Side-chain changes in a nanobody modelled against a pentatricopeptide repeat protein

The target is a pentatricopeptide repeat-containing protein from Bdelloidea, possibly a single domain of it: MKLLNVNKQFKKTLELFDKYTKNNTKTFSSYIITQALKACTHLGDLERGKTIHRHLISSSTKNDLYVTTSLIHLYMQCHDMASAELLFDTTTKKNVTVYGAMMKGYIKK

The starting nanobody, numbered sequentially along its chain, is: QVQLVETGGGLVQAGGSLRLSCAASGSTSGILTVGWFRQAPGKEREFVATILSSGPSTYYADSVKGRFTISRDNGKNMVYLQMHSLKPEDTAIYYCAALARRPGDSSRLYMYWGQGTQVTVSS

Backbone model:
């Protein structure tokens, strides 16, 4: 998935992600989730990004700050500031990258 | 309200150094993070670096890593951007920015901006 995103093959990244989720009932690593979210961000695919986010709520990766940062980037790029702010407010422990993602998002409005 | 004032901009030769300062005043207790942005002629404003108000944690844009250092003066409400190995591509108006909450409005985030300081890097 990383190599596909480096080569800007974002649709293929999401096709690979769908194949894994279709055939697997286990939670995915934060790495796999962040690569799929990066692809959504570059494609402007807010609805796919929201679907991935909803599936994280019952998962151990929902508190991963790399996943949180990637979700904020997605929401901000897709102009869903309300979802980004809600995610920021409901994240209990934040690092500097979460704050940086919020700042970056406010300048793109 | 938060007021931010940048100083330290100027003209410098490529390979040179400058130090920018950002003085924060007003209701500064709500500041969560302070950062620097820049806007080159004909381009959009872009992120440069940020530092948390509560600790030493810093975050940099890839284009400036290893050349720029953001730091803070304890208790003086000052944030600095030390710039080394400057390139003509670094020519821009540099803005200090703060992300903060206001007293009595813990659900809202506010971005405050300085007026900007010009940095010009000549070849």
């Amino acid at each position: 998935m990383k190599l596909l995103n480096v080569n800007k093959q974002f649709k293929k990244t999401l096709e690979l992600f769908d194949k894994y989720t279709k055939n697997n009932t286990k939670t995915f690593s934060s790495y796999i989730i962040t690569q799929a979210l990066k692809a959504c961000t570059h494609l402007g695919d807010l609805e796919r990004g929201k679907t991935i986010h909803r599936h994280l709520i019952s998962s151990s990766t929902k508190n991963d700050l790399y996943v949180t940062t990637s979700l904020i980037h997605l929401y901000m790029q897709c102009h869903d500031m309300a979802s980004a702010e809600l995610l920021f407010d409901t994240t209990t422990k934040k690092n500097v990258t979460v704050y940086g993602a919020m700042m970056k998002g406010y300048i793109k409005k | 309200q938060v007021q931010l004032v940048e100083t330290g901009g100027g003209l410098v030769q490529a390979g040179g150094s400058l130090r920018l300062s950002c003085a924060a005043s007003g209701s500064t207790s709500g500041i969560l993070t302070v950062g620097w942005f820049r806007q080159a002629p004909g381009k959009e404003r872009e992120f440069v670096a940020t530092i948390l108000s509560s600790g030493p944690s810093t975050y940099y844009a890839d284009s400036v890593k290893g050349r720029f250092t953001i730091s803070r003066d304890n208790g003086k409400n000052m944030v600095y951007l030390q710039m080394h190995s400057l390139k003509p591509e670094d020519t821009a108006i540099y803005y200090c920015a703060a992300l903060a909450r206001r007293p009595g409005d813990s659900s809202r985030l506010y971005m405050y901006w300085g007026q900007g300081t010009q940095v010009t890097v000549s070849s």

Every structure described here, and every gain, loss or lack of effect, is estimated by computation rather than measured.

The mutant L52I, in the nanobody's CDR2, scores level with the starting design. Isoleucine rests against the target's V96 and Y99 just as leucine does, and the binder's L32 picks up a contact with target F88. Either shape of aliphatic side chain seems to suit this spot. The starting design remains the parent, the best design so far, on which the next change is made.

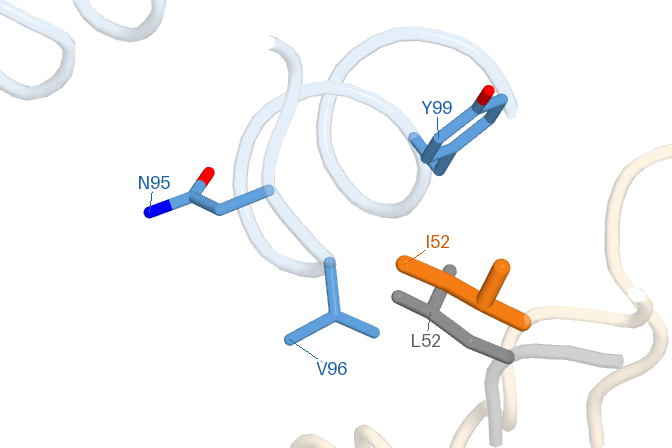
L52I beside target N95, V96 and Y99, with the old side chain in gray, the new one in orange and target residues in blue. Only one of the repeated predictions is pictured each time, with dashes for its possible hydrogen bonds; the text goes by what most predictions agree on, which may be fewer bonds.

T50H/S57Y/Y59E/A97Y scores far below the parent, and the complex can no longer be modelled reliably. In the parent, CDR2 residues S57 and Y59 cover the target's V96, while T50 and, in CDR3, A97 graze target M103. Crowding by larger side chains or a charge beside a valine could be responsible, but the changes cannot be judged separately.

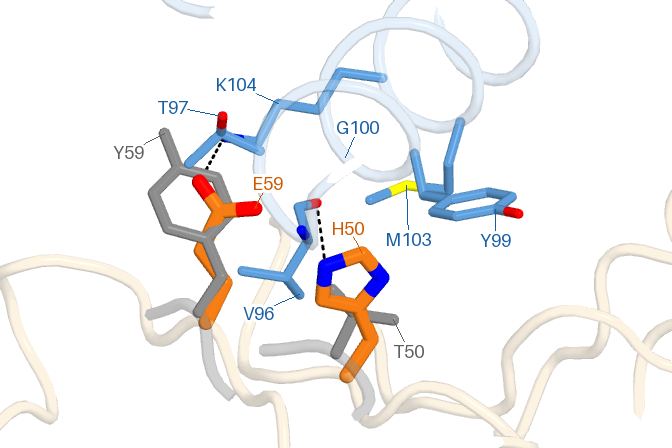
Y59E and T50H with target V96, T97, Y99, G100, M103 and K104.

S107D, in CDR3, is predicted to be harmless. Serine and aspartate both only brush the target's D89. Neighbouring acids might be expected to repel, but the approach is probably too slight to matter. With nothing gained, the parent keeps its serine.

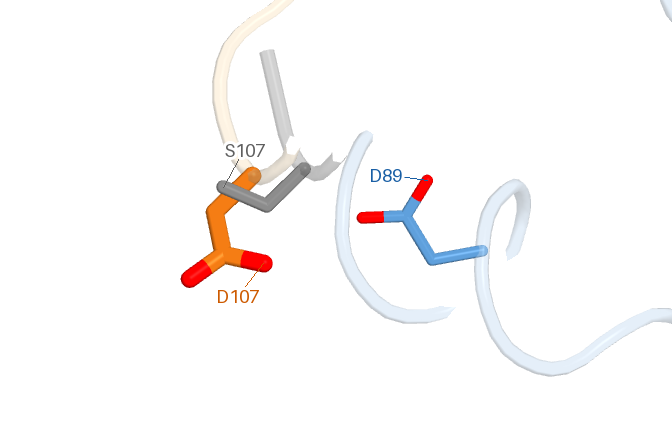
S107D near target D89.

L32E/T33A, in CDR1, is predicted to strengthen binding and becomes the parent. Glutamate retains leucine's contact with the target's Y99 and adds a hydrogen bond to it, as a carboxylate can with a tyrosine hydroxyl. Alanine stays against the same tyrosine but gives up threonine's contact with target M103, and the binder's L99, in CDR3, now reaches the tyrosine too. The hydrogen bond is a plausible source of the gain, although neither change is tested alone.

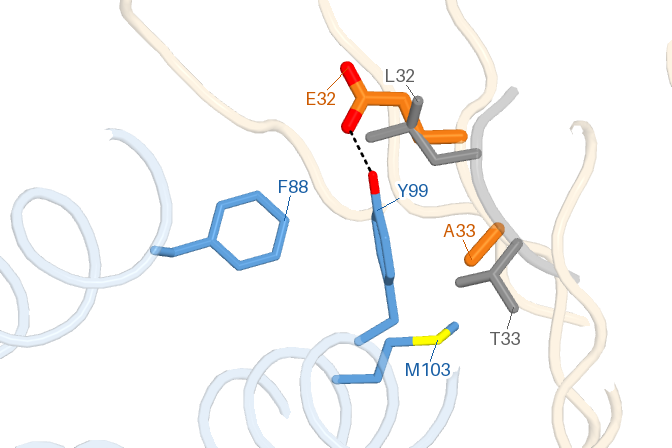
T33A and L32E with target F88, Y99 and M103.

The mutant A33Y/T50Y is predicted to be very harmful and yields no dependable model of the complex. The binder's A33 already touches target Y99, and its T50 lies close to target V96, G100 and M103. There may be no room for aromatic rings so near this helix.

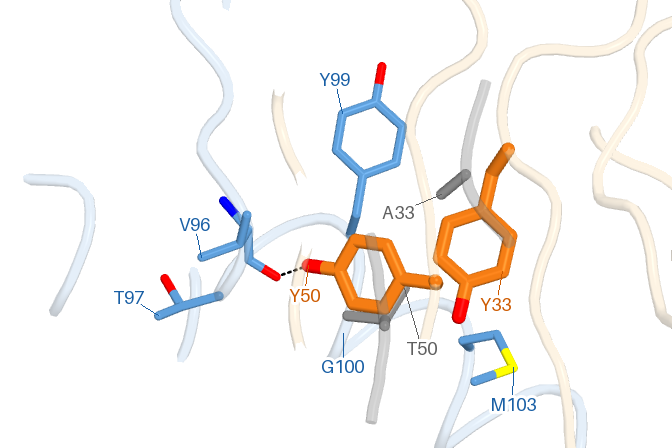
T50Y and A33Y with target V96, T97, Y99, G100 and M103.

M111P, in CDR3, scores below the parent. Methionine spans the target's M103 and Y106, whereas proline meets only Y106, and the binder's L99 loses touch with target Y99. A new backbone hydrogen bond between binder L109 and target Y106 apparently fails to repay the lost hydrophobic contact.

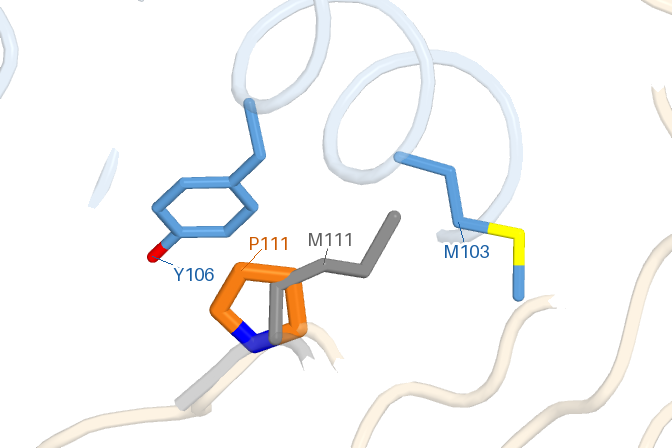
M111P with target M103 and Y106.

L99F makes no appreciable difference to predicted binding and is not kept. The binder's leucine lies against target Y99, M103 and Y106, and phenylalanine extends this reach to F88 and M102. The hydrophobic patch accepts a ring, but touching more of it brings no evident benefit.

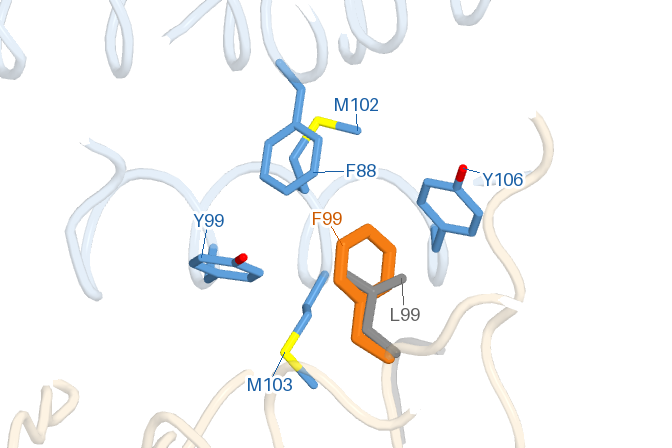
L99F with target F88, Y99, M102, M103 and Y106.

For E32D/G35L, predicted binding weakens sharply, and the binder's placement becomes uncertain. The shorter aspartate may fall short of the hydrogen bond that E32 makes to target Y99. Leucine, meanwhile, adds bulk at the end of CDR1, where glycine just meets target M103. Either could account for the loss.

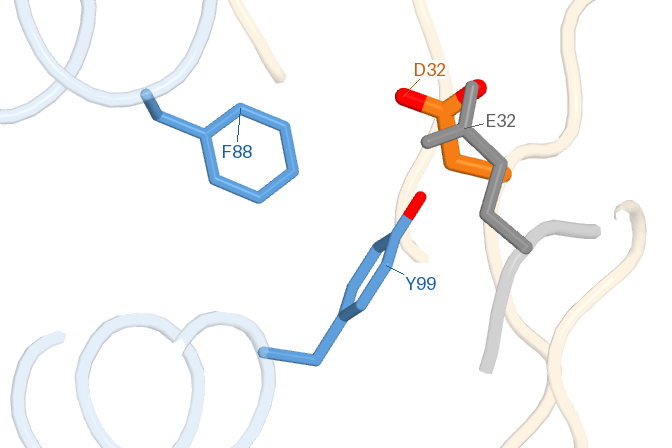
E32D with target F88 and Y99.

A33G/L99I is predicted to be harmful. Without alanine's methyl group, binder position 33 no longer holds against the target's Y99, while isoleucine keeps leucine's partners, target Y99, M103 and Y106. The contacts point to the glycine, though a poorer fit of isoleucine cannot be excluded.

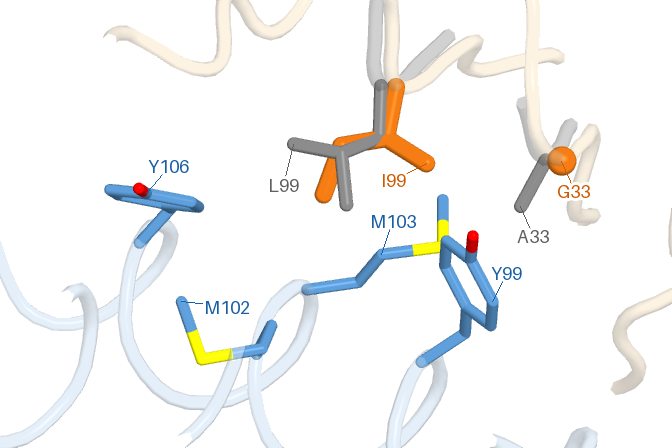
L99I and A33G with target Y99, M102, M103 and Y106.

E32Y/A33Y/T58E/R101G falls far below the parent and gives no trustworthy bound arrangement. It replaces the binder's hydrogen-bonding E32 and small A33 with rings beside target Y99, and puts a charge in CDR2 at the edge of target V96. It also removes the CDR3 arginine that forms a salt bridge with target D89. No single cause can be picked out.

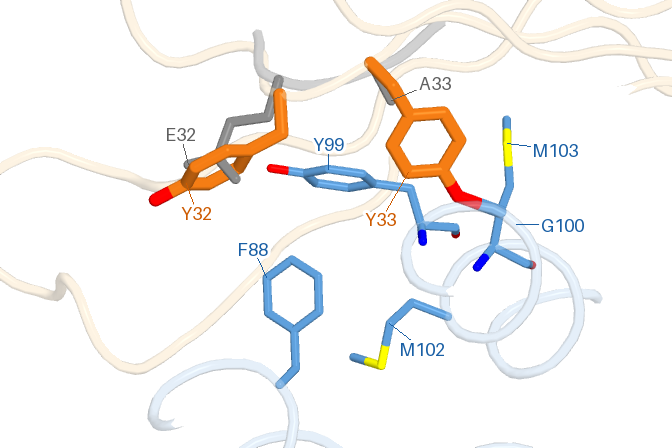
A33Y and E32Y with target F88, Y99, G100, M102 and M103.

T58L/L99A is predicted to weaken binding greatly. Binder position 58 only skims the target's V96 with either side chain. Alanine at 99, however, keeps target M103 while losing Y99 and Y106, and a new contact between binder T50 and target V96 does not make up the difference. The likely lesson is that position 99 needs enough hydrophobic bulk to reach both tyrosines.

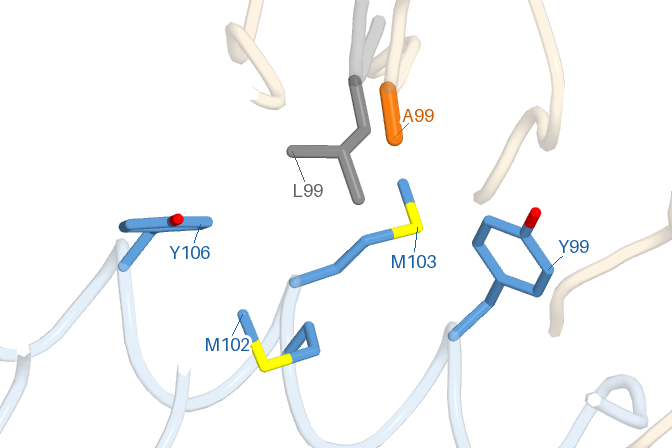
L99A with target Y99, M102, M103 and Y106.

The single change E32W scores below the parent. Tryptophan still lies against the target's Y99, but the hydrogen bond is gone, as is the contact between that tyrosine and the binder's L99. This supports the inference that a well-placed polar partner serves better here than a large ring.

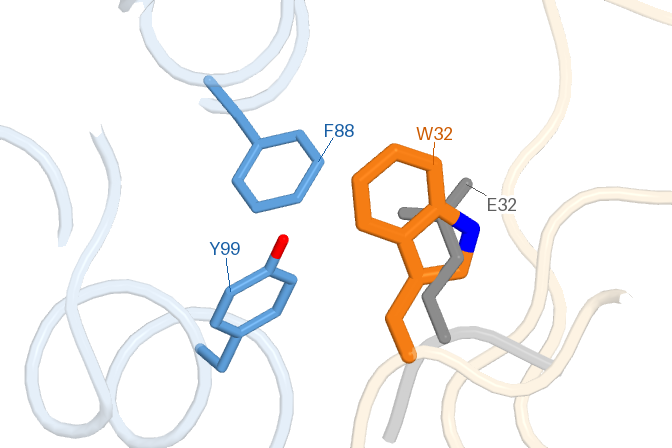
E32W with target F88 and Y99.

Y59L, in CDR2, is predicted to be helpful, and this mutant becomes the parent. Leucine covers the same target residues as tyrosine, V96 and T97, so the contacts do not explain the gain. A compact aliphatic group may simply fit these small branched side chains better.

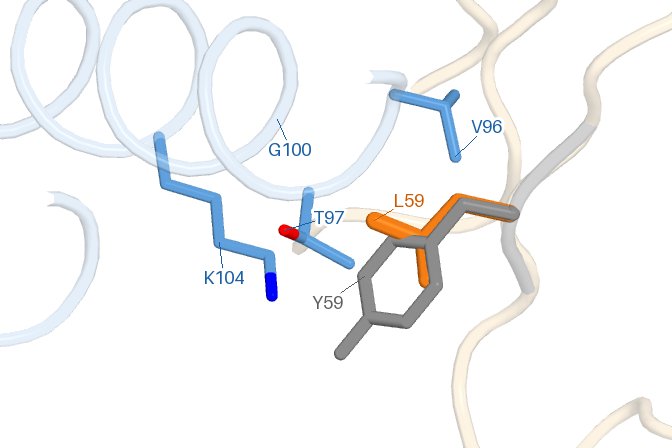
Y59L with target V96, T97, G100 and K104.

Made in this new parent, M111P is again predicted to weaken binding. Proline keeps target Y106 but loses M103, and the binder's L99 once more parts from target Y99. The framework residue R45 gains a contact with target I107, evidently too little to compensate.

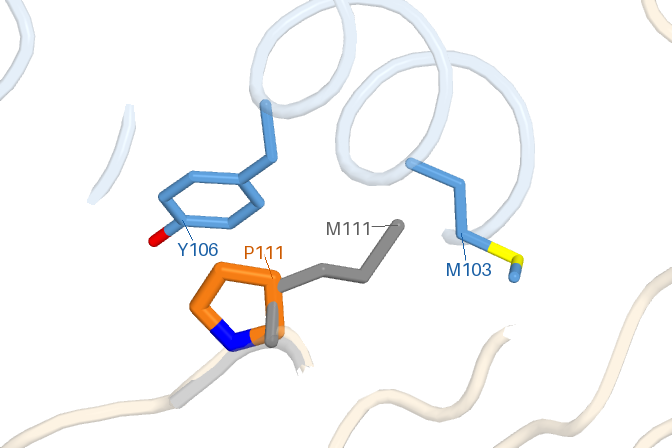
M111P with target M103 and Y106.

A33S/L59Y scores below the parent. The contacts are unchanged, with serine against target Y99 and tyrosine against target V96 and T97. Undoing the helpful leucine probably contributes, so the effect of serine's added hydroxyl remains unclear.

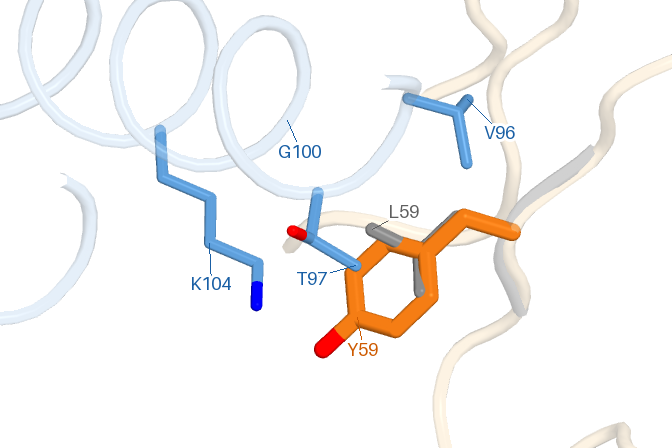
L59Y with target V96, T97, G100 and K104.

A33Y/L59R/A97E/M111F is predicted to be severely harmful, leaving no credible model of the complex. It introduces charges beside the target's nonpolar V96 and M103, and rings where the binder's A33 meets target Y99 and its M111 meets target M103 and Y106. Every mutant containing A33Y fares very badly, which suggests crowding, though that change never appears alone.

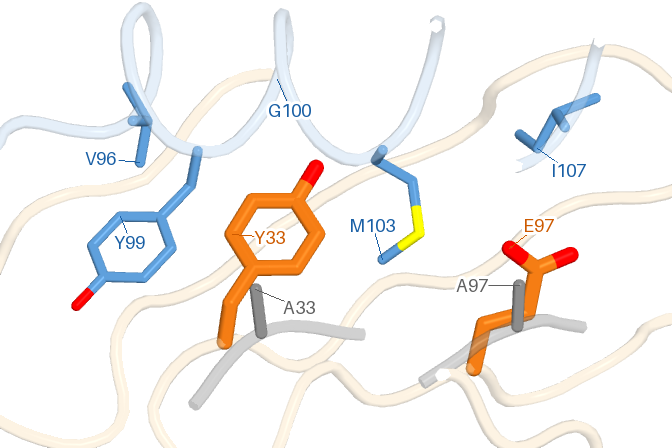
A33Y and A97E with target V96, Y99, G100, M103 and I107.

S29F/A97I/Y110P/M111P scores above the parent and is adopted. Binder positions 29 and 110 make no lasting contact with the target before or after. Isoleucine at 97 presses against target M103, which alanine only grazed, while proline at 111 again keeps just target Y106. In the framework, F47 takes over from F37 against target M103, and R45 now lies along target I107 and hydrogen-bonds to its backbone. Since M111P alone is harmful in the predictions, its companions must offset it. Isoleucine may supply the cover for M103 that methionine gave, but no mutant isolates its role.

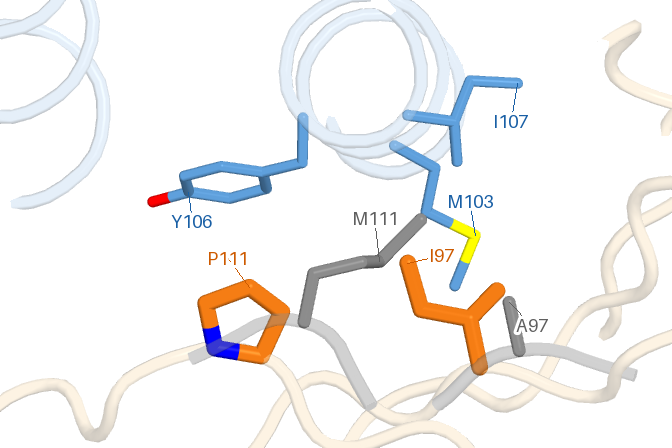
M111P and A97I with target M103, Y106 and I107.

This last mutant is the best design overall. It carries S29F/L32E/T33A/Y59L/A97I/Y110P/M111P, scores far above the starting nanobody and has a confidently modelled interface. Its sequence is: QVQLVETGGGLVQAGGSLRLSCAASGSTFGIEAVGWFRQAPGKEREFVATILSSGPSTLYADSVKGRFTISRDNGKNMVYLQMHSLKPEDTAIYYCIALARRPGDSSRLPPYWGQGTQVTVSS

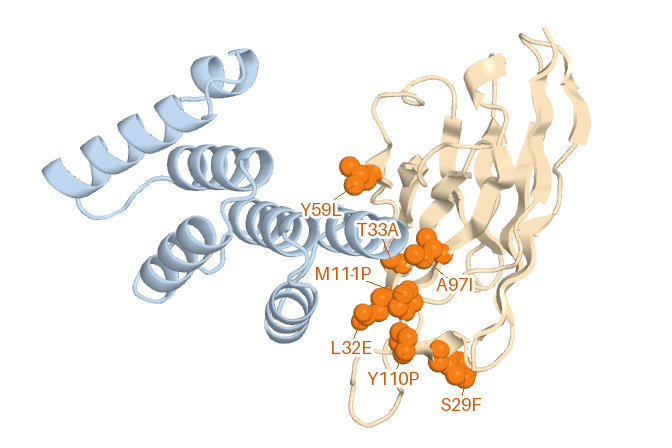
The whole final complex, with the target in pale blue, the binder in pale orange and side chains that differ from the start as orange spheres.

The predictions favor a binder that covers the target's largely hydrophobic stretch from V96 to I107 with side chains of moderate size. Around target Y99, they favor glutamate at binder position 32 for its hydrogen bond, a small alanine at 33, and leucine or phenylalanine at 99, which also reaches target M103 and Y106. Over target V96, leucine or isoleucine serves at binder position 52, and leucine is preferred to tyrosine at 59. In the final model, the binder's F47, T50 and I97 also cover target M103, its P111 meets target Y106, and its F37 and W113 flank target I107.

Arginines secure the edges of that model, although neither is tested by a change. The binder's R45 hydrogen-bonds to the backbone of target I107 and K109, and its R108 forms salt bridges with target E85 and D89, the latter paired with R101 in the starting design.

The predictions argue against tryptophan at binder position 32, and against proline at 111 when made alone. Less firmly, because the evidence comes from combined changes, they disfavor shrinking position 99 to alanine or 33 to glycine, adding bulk at 33, 35 or 50, and placing a charge at 59 or a charge or ring at 97.